# Fitting a nanobody to precorrin-2 dehydrogenase

The target is precorrin-2 dehydrogenase from Enterobacteriaceae, an enzyme of siroheme synthesis. The site is a largely helical surface with both charged and nonpolar side chains.

Target sequence: MDHLPIFCQLRDRDCLIVGGGDVAERKARLLLDAGARLTVNALAFIPQFTAWADAGMLTLVEGPFDESLLDTCWLAIAATDDDALNQRVSEAAEARRIFCNVVDAPKAASFIMPSIIDRSPLMVAVSSGGTSPVLARLLREKTRITAAAASGPGSEIRRAVTRSGKTTVRHDG

Starting nanobody: DVQLQASGGGSVQAGGSLRLSCVASQNLDDRYVMGWYRQVPGSQRERVALILVRATNYAGSVEGRFTISRDNAKNSIYLQMNNLKPEDSAVYYCRAFSDGDYWGQGTQVTVSS

The predicted pose of the binder on its target:
Amino acid sequence: MDHLPIFCQLRDRDCLIVGGGDVAERKARLLLDAGARLTVNALAFIPQFTAWADAGMLTLVEGPFDESLLDTCWLAIAATDDDALNQRVSEAAEARRIFCNVVDAPKAASFIMPSIIDRSPLMVAVSSGGTSPVLARLLREKTRITAAAASGPGSEIRRAVTRSGKTTVRHDG
Amino acid sequence: DVQLQASGGGSVQAGGSLRLSCVASQNLDDRYVMGWYRQVPGSQRERVALILVRATNYAGSVEGRFTISRDNAKNSIYLQMNNLKPEDSAVYYCRAFSDGDYWGQGTQVTVSS
């Protein structure tokens, strides 16, 4: 296992994204949904970032990468089209013991982003270790179909959990 | 074209509670921020509470007293307003925005001492 899968609690925790384009926007949605206190640092921002900042959902820092923004962060994401910049972000995060994702460069990253199936309260994350995004999407699609089928009558997942986790919760007296 | 319908306003004494509802005419995808703004006559609309899927953002004056929630099955958001104060009196508007920007008609909230 090259990567340990975990579910992180990010509510009200500082996180940084470096990048202001479409890729950065997709990552920002995930962090905002997780409740992170998000800062986005970039030379320029697509309009969605301006709308979110005006709504108070996040903070924008316009300018070159300012590594001092990492000083309070729990996670960082390097999401620019400049590989050298992304590497600098990852190195600055590493120096601070902050997990950092680098978009499209999993070997430069200290964590990877999975494909997510959110069926609250059930959540499934699927990854092939960052080596095949297409494969991860295909497995996510099969898992989504299986989970939907398992929710039906006589679901194998439901039966398995009942037998293994709660075998004869038979405290009936 | 998306229409938003707000309801649930009314009059209540200070310390009371109200629950606002906003129904969208169609399902909005998970890029849309939805939420509530309020306006007192003569002032600009101010943000009250916003939700993106499950991520929330509250104005400081309502944090801890108001709770926003979203029910995608009903294309709806809700604002539970507890421990209401006279300064919460306003017209409350729901909004949904991403690449589009939609506003509902307001619902009046009046909190008397």

Numbering runs sequentially along each chain, without an antibody scheme. Every structure and outcome here is computed, and nothing has been measured.

Initially, the binder's CDR1 lies against target Arg29, CDR2 meets target Asp33, Ala55, Met57 and Asp118, and CDR3 reaches target Gln48 and Ala51. All swaps are in the binder, and each variant is compared with its parent, the best design so far.

## 1. Positions 54 and 55

Swapping arginine 54 to asparagine and alanine 55 to histidine is predicted to destabilize the complex. In the parent, Arg54 forms salt bridges with target Asp33 and Asp118, while Ala55 rests against that same Asp33. The swaps remove charge and add bulk, but the variant has no reliable placement to show which matters.

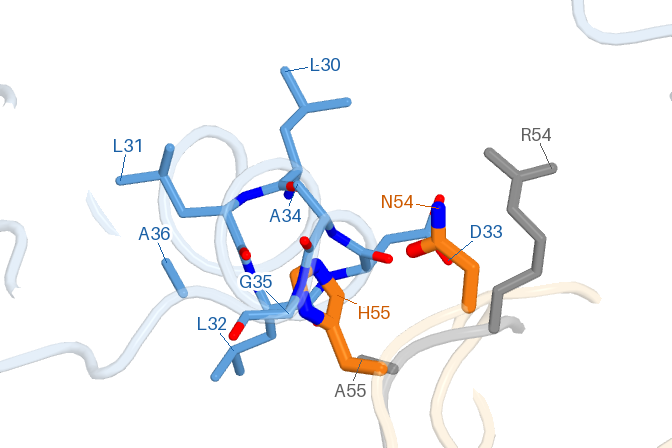
Arginine 54 to asparagine and alanine 55 to histidine, overlaid on the parent's pose near target Leu32 and Asp33, with old side chains gray, new ones orange and target residues blue. Throughout, dashed lines are the polar contacts of just the one model drawn; only those that persist from model to model count as bonds in the text.

## 2. Positions 52 and 54

Leucine 52 to threonine with arginine 54 to leucine gives a predicted loss. Leu52 grazes target Leu32, Trp52 and Met57, nonpolar neighbors that threonine may suit less well. Leu54 cannot form arginine's salt bridges, though the new contacts remain uncertain.

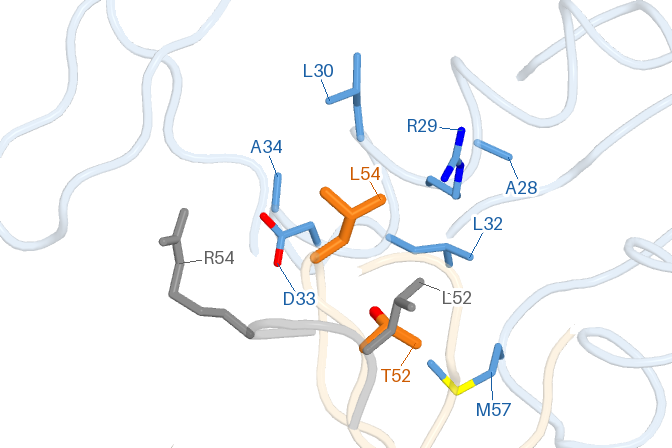
Leucine 52 to threonine and arginine 54 to leucine, overlaid on the parent's pose near target Leu32, Asp33 and Met57.

## 3. Positions 53 and 57

Valine 53 to alanine plus asparagine 57 to arginine is predicted to destabilize the complex. No dependable pose emerges. Alanine may cover target Asp33 less well than valine, while arginine brings a long, charged chain to a position skimming target Ala55, Gly56 and Met57.

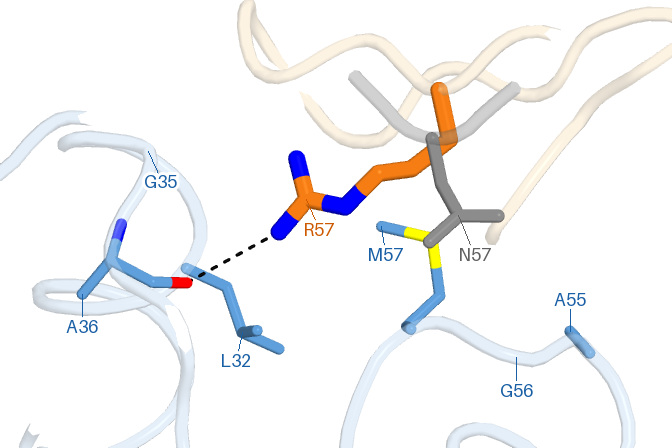
Asparagine 57 to arginine beside target Ala55, Gly56 and Met57.

## 4. Positions 53 and 98

Valine 53 to leucine and serine 98 to glycine yield a predicted gain. The longer Leu53 keeps valine's contact with target Asp33 and also reaches target Arg29. Gly98 gives up a hydrogen bond to target Gln48, while binder Arg31 gains packing against target Trp52. Broader packing may outweigh the lost bond, and both swaps carry forward.

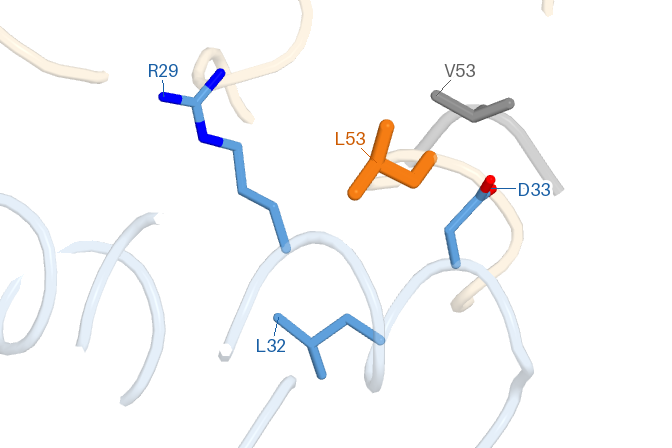
Valine 53 to leucine near target Arg29, Leu32 and Asp33.

## 5. Positions 52 and 98

A large predicted loss follows leucine 52 to glycine and glycine 98 to phenylalanine. The first deletes a side chain now nestled against target Trp52 and Met57; the second adds a ring near target Gln48. A cavity or crowding could be responsible, but the pose is unresolved.

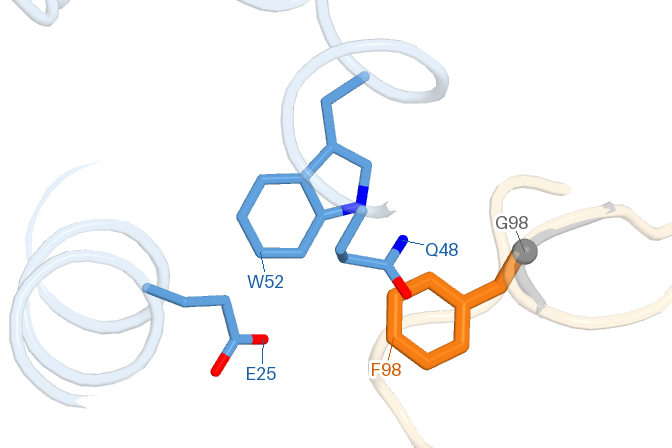
Glycine 98 to phenylalanine, overlaid on the parent's pose near target Gln48 and Trp52.

## 6. Positions 50, 51 and 54

Leucine 50 to glutamate, isoleucine 51 to methionine and arginine 54 to tyrosine are together predicted to destabilize the complex greatly. No placement is trustworthy. Glutamate puts charge where leucine meets nonpolar target Ala55, a plausible penalty. Ile51 only brushes target Met57, and Tyr54 lacks arginine's charge.

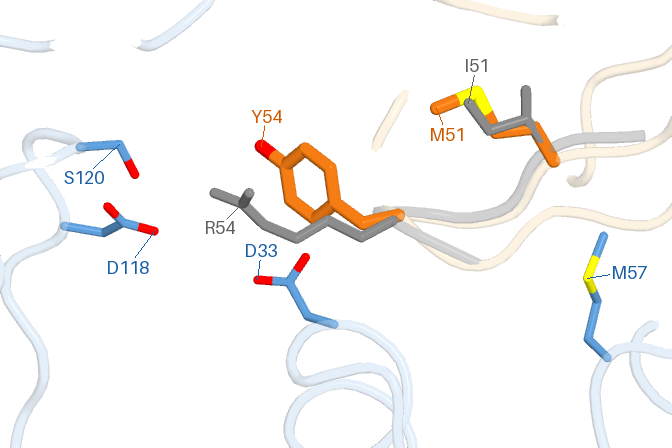
Arginine 54 to tyrosine and isoleucine 51 to methionine, overlaid on the parent's pose near target Asp33, Met57 and Asp118.

## 7. Positions 52 and 55

Leucine 52 to tyrosine with alanine 55 to serine brings a large predicted loss. Both introduce hydroxyls beside nonpolar target residues: Trp52 and Met57 for the first, Leu32 and Met57 for the second. Tyrosine may also be too large, although the binder's position is uncertain.

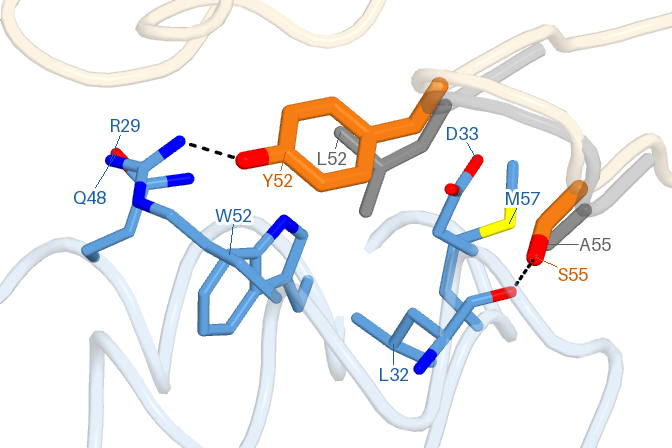
Leucine 52 to tyrosine and alanine 55 to serine near target Leu32, Trp52 and Met57.

## 8. Positions 31 and 54

Arginine 31 to tryptophan and arginine 54 to histidine are predicted to destabilize the complex. Despite facing a like charge, Arg31 lies along target Arg29, and also Glu25, Gln48 and Trp52. A rigid ring may fit there poorly, and histidine is shorter than the arginine reaching the target aspartates. No credible pose distinguishes these effects.

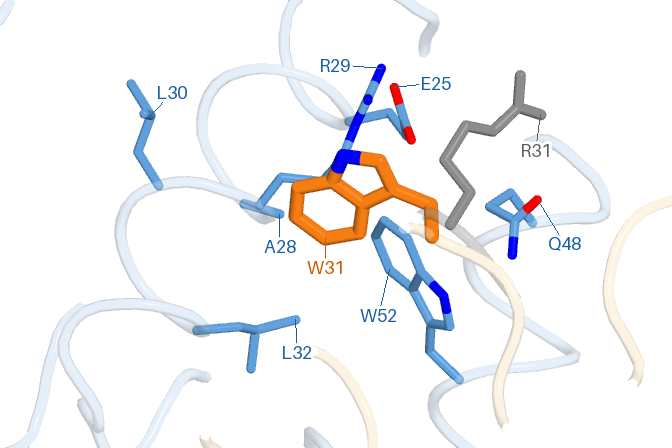
Arginine 31 to tryptophan, overlaid on the parent's pose near target Glu25, Arg29, Gln48 and Trp52.

## 9. Positions 30 and 33

Aspartate 30 to tryptophan plus valine 33 to leucine produces a large predicted loss. Tryptophan cannot keep aspartate's salt bridge to target Arg29, and leucine enlarges a side chain already touching target Ala55. The added bulk may crowd the interface, but the variant cannot be placed reliably.

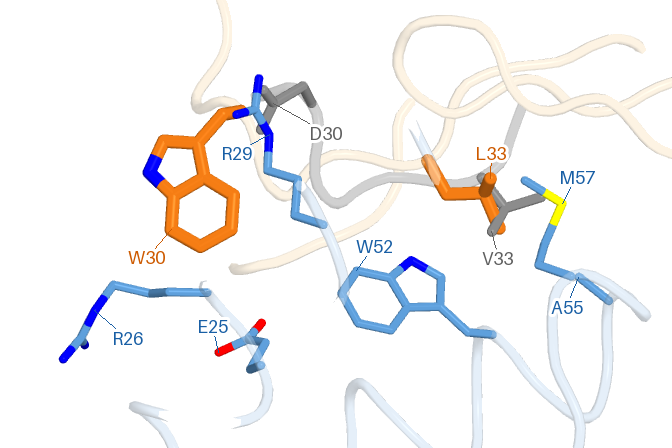
Aspartate 30 to tryptophan and valine 33 to leucine near target Arg29 and Ala55.

## 10. Positions 52, 53 and 97

Leucine 52 to valine, leucine 53 to serine and phenylalanine 97 to tyrosine give a predicted loss, with the pose left in doubt. Shortening the leucines probably thins packing against target Trp52, Met57, Arg29 and Asp33. Tyrosine adds polarity where phenylalanine meets target Ala51 and Ala55.

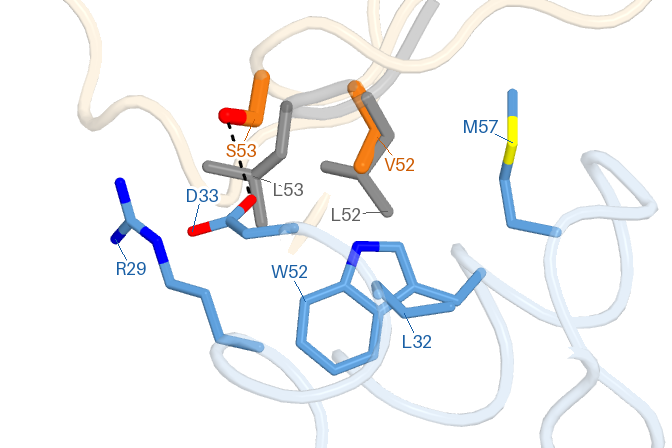
Leucine 52 to valine and leucine 53 to serine near target Arg29, Asp33, Trp52 and Met57.

## 11. Positions 31, 54 and 57

Arginine 31 to lysine, arginine 54 to histidine and asparagine 57 to glycine are predicted to stabilize the complex greatly. The binder shifts. His54 replaces salt bridges with hydrogen bonds to target Asp33, through its backbone, and Asp118, packing against both. Lys31 only grazes target Arg29, perhaps easing repulsion, and Gly57 largely withdraws from target Met57.

Binder Arg47 and Asp29 gain salt bridges to target Asp54 and Arg144, respectively, while binder Asp30 trades target Arg29 for Arg140. All three swaps carry forward. Since His54 also appears in variant 8, its value seems to depend on its companions.

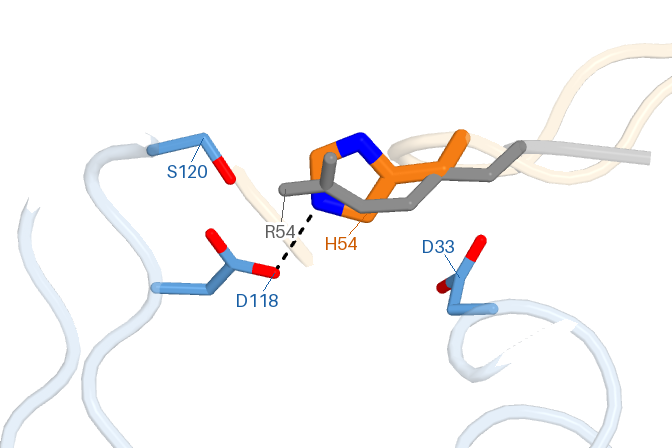
Arginine 54 to histidine near target Asp33, Asp118 and Ser120.

## 12. Positions 50 and 53

Leucine 50 to tryptophan and leucine 53 to isoleucine cause a large predicted loss. Trp50 retains target Met57 but loses Ala51; Ile53 keeps its backbone hydrogen bond to target Asp33 but leaves Asp118. The altered shapes may force the accompanying shift, which breaks the salt bridges of binder Arg47 and Asp29.

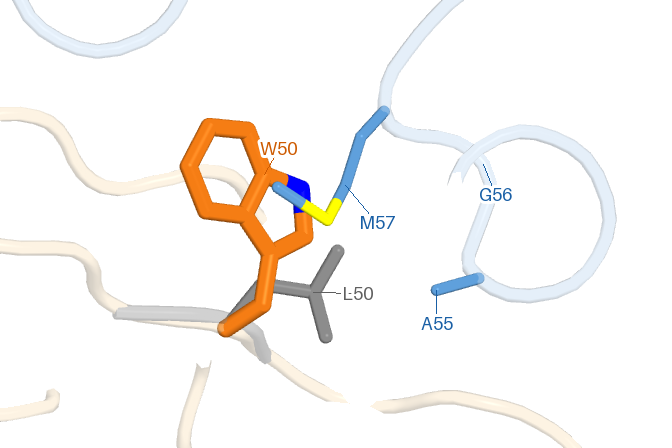
Leucine 50 to tryptophan near target Ala55 and Met57, with the parent overlaid on the new pose.

## 13. Positions 30 and 57

Aspartate 30 to alanine with glycine 57 to leucine is predicted to destabilize the complex. Ala30 exchanges the salt bridge to target Arg140 for a backbone hydrogen bond to target Arg29, and Leu57 presses against target Met57. The binder moves, again losing its Arg47 and Asp29 salt bridges, which the added packing apparently cannot offset.

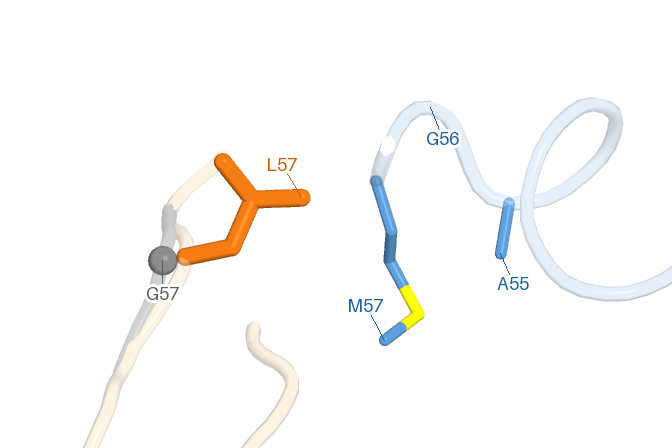
Glycine 57 to leucine near target Gly56 and Met57, with the parent overlaid on the new pose.

## 14. Positions 30, 50 and 52

Aspartate 30 to tyrosine, leucine 50 to tyrosine and leucine 52 to asparagine lead to a large predicted loss. No convincing pose remains. Tyr30 forfeits the charge pairing with target Arg140, and the other swaps probably disturb packing on target Ala51, Leu32, Trp52 and Met57.

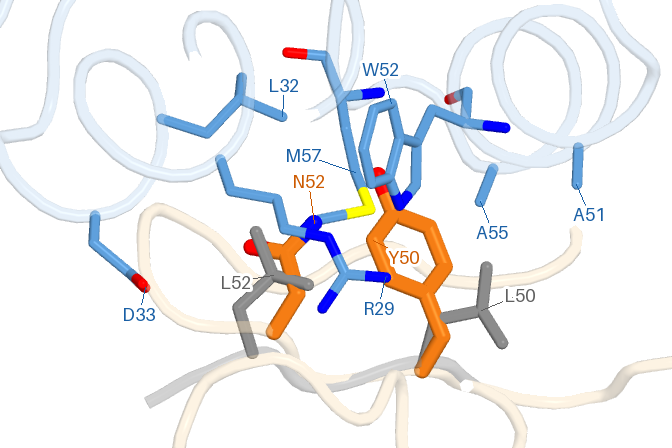
Leucine 50 to tyrosine and leucine 52 to asparagine, overlaid on the parent's pose near target Leu32, Ala51, Trp52 and Met57.

## 15. Positions 58 and 97

Tyrosine 58 to phenylalanine and phenylalanine 97 to histidine are predicted to stabilize the complex. Position 58 keeps its main-chain hydrogen bond with target Ala55, and position 97 still just brushes target Arg29 and Gln48. These contacts do not explain the gain. Both swaps are kept.

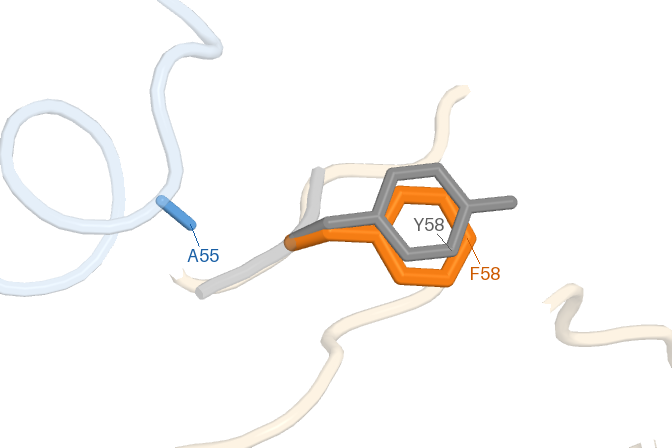
Tyrosine 58 to phenylalanine beside target Ala55.

## What the target favors

Variant 15 is the best overall, with a confidently modelled interface and a large predicted gain over the start. It carries Lys31, Leu53, His54, Gly57, Phe58, His97 and Gly98.

Final sequence: DVQLQASGGGSVQAGGSLRLSCVASQNLDDKYVMGWYRQVPGSQRERVALILLHATGFAGSVEGRFTISRDNAKNSIYLQMNNLKPEDSAVYYCRAHGDGDYWGQGTQVTVSS

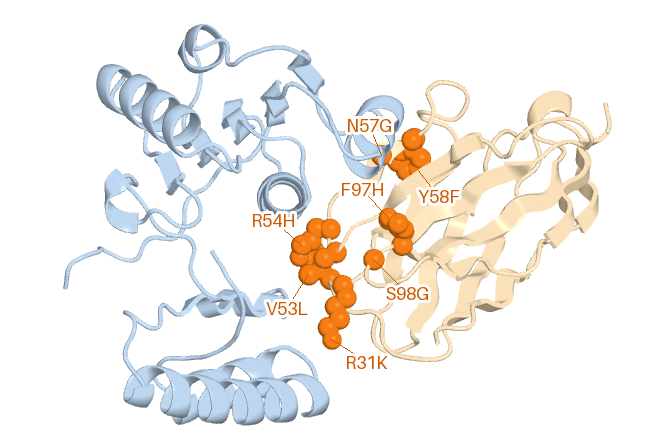
The final complex, with the target pale blue, the binder pale orange and side chains that differ from the start as orange spheres.

The predictions favor an interface carried by CDR2. Medium-sized aliphatic side chains, binder Leu50 and Leu52, cover target Leu32, Ala51, Trp52 and Met57, helped by binder Val33 and a small Ala55. Binder positions 53 to 55 offer backbone hydrogen bonds to target Asp33, with Leu53 and polar His54 meeting target Asp118. At the edges, binder Arg47 supplies positive charge to target Asp54, and the backbone of Phe58 pairs with that of target Ala55.

Histidine at binder position 54 is favored alongside Lys31 and Gly57. The predictions discourage shrinking or enlarging Leu52, placing charge or large rings at 50, removing the acid at 30, and adding bulk at 57. Because every variant combines swaps, these preferences are inferences from combinations.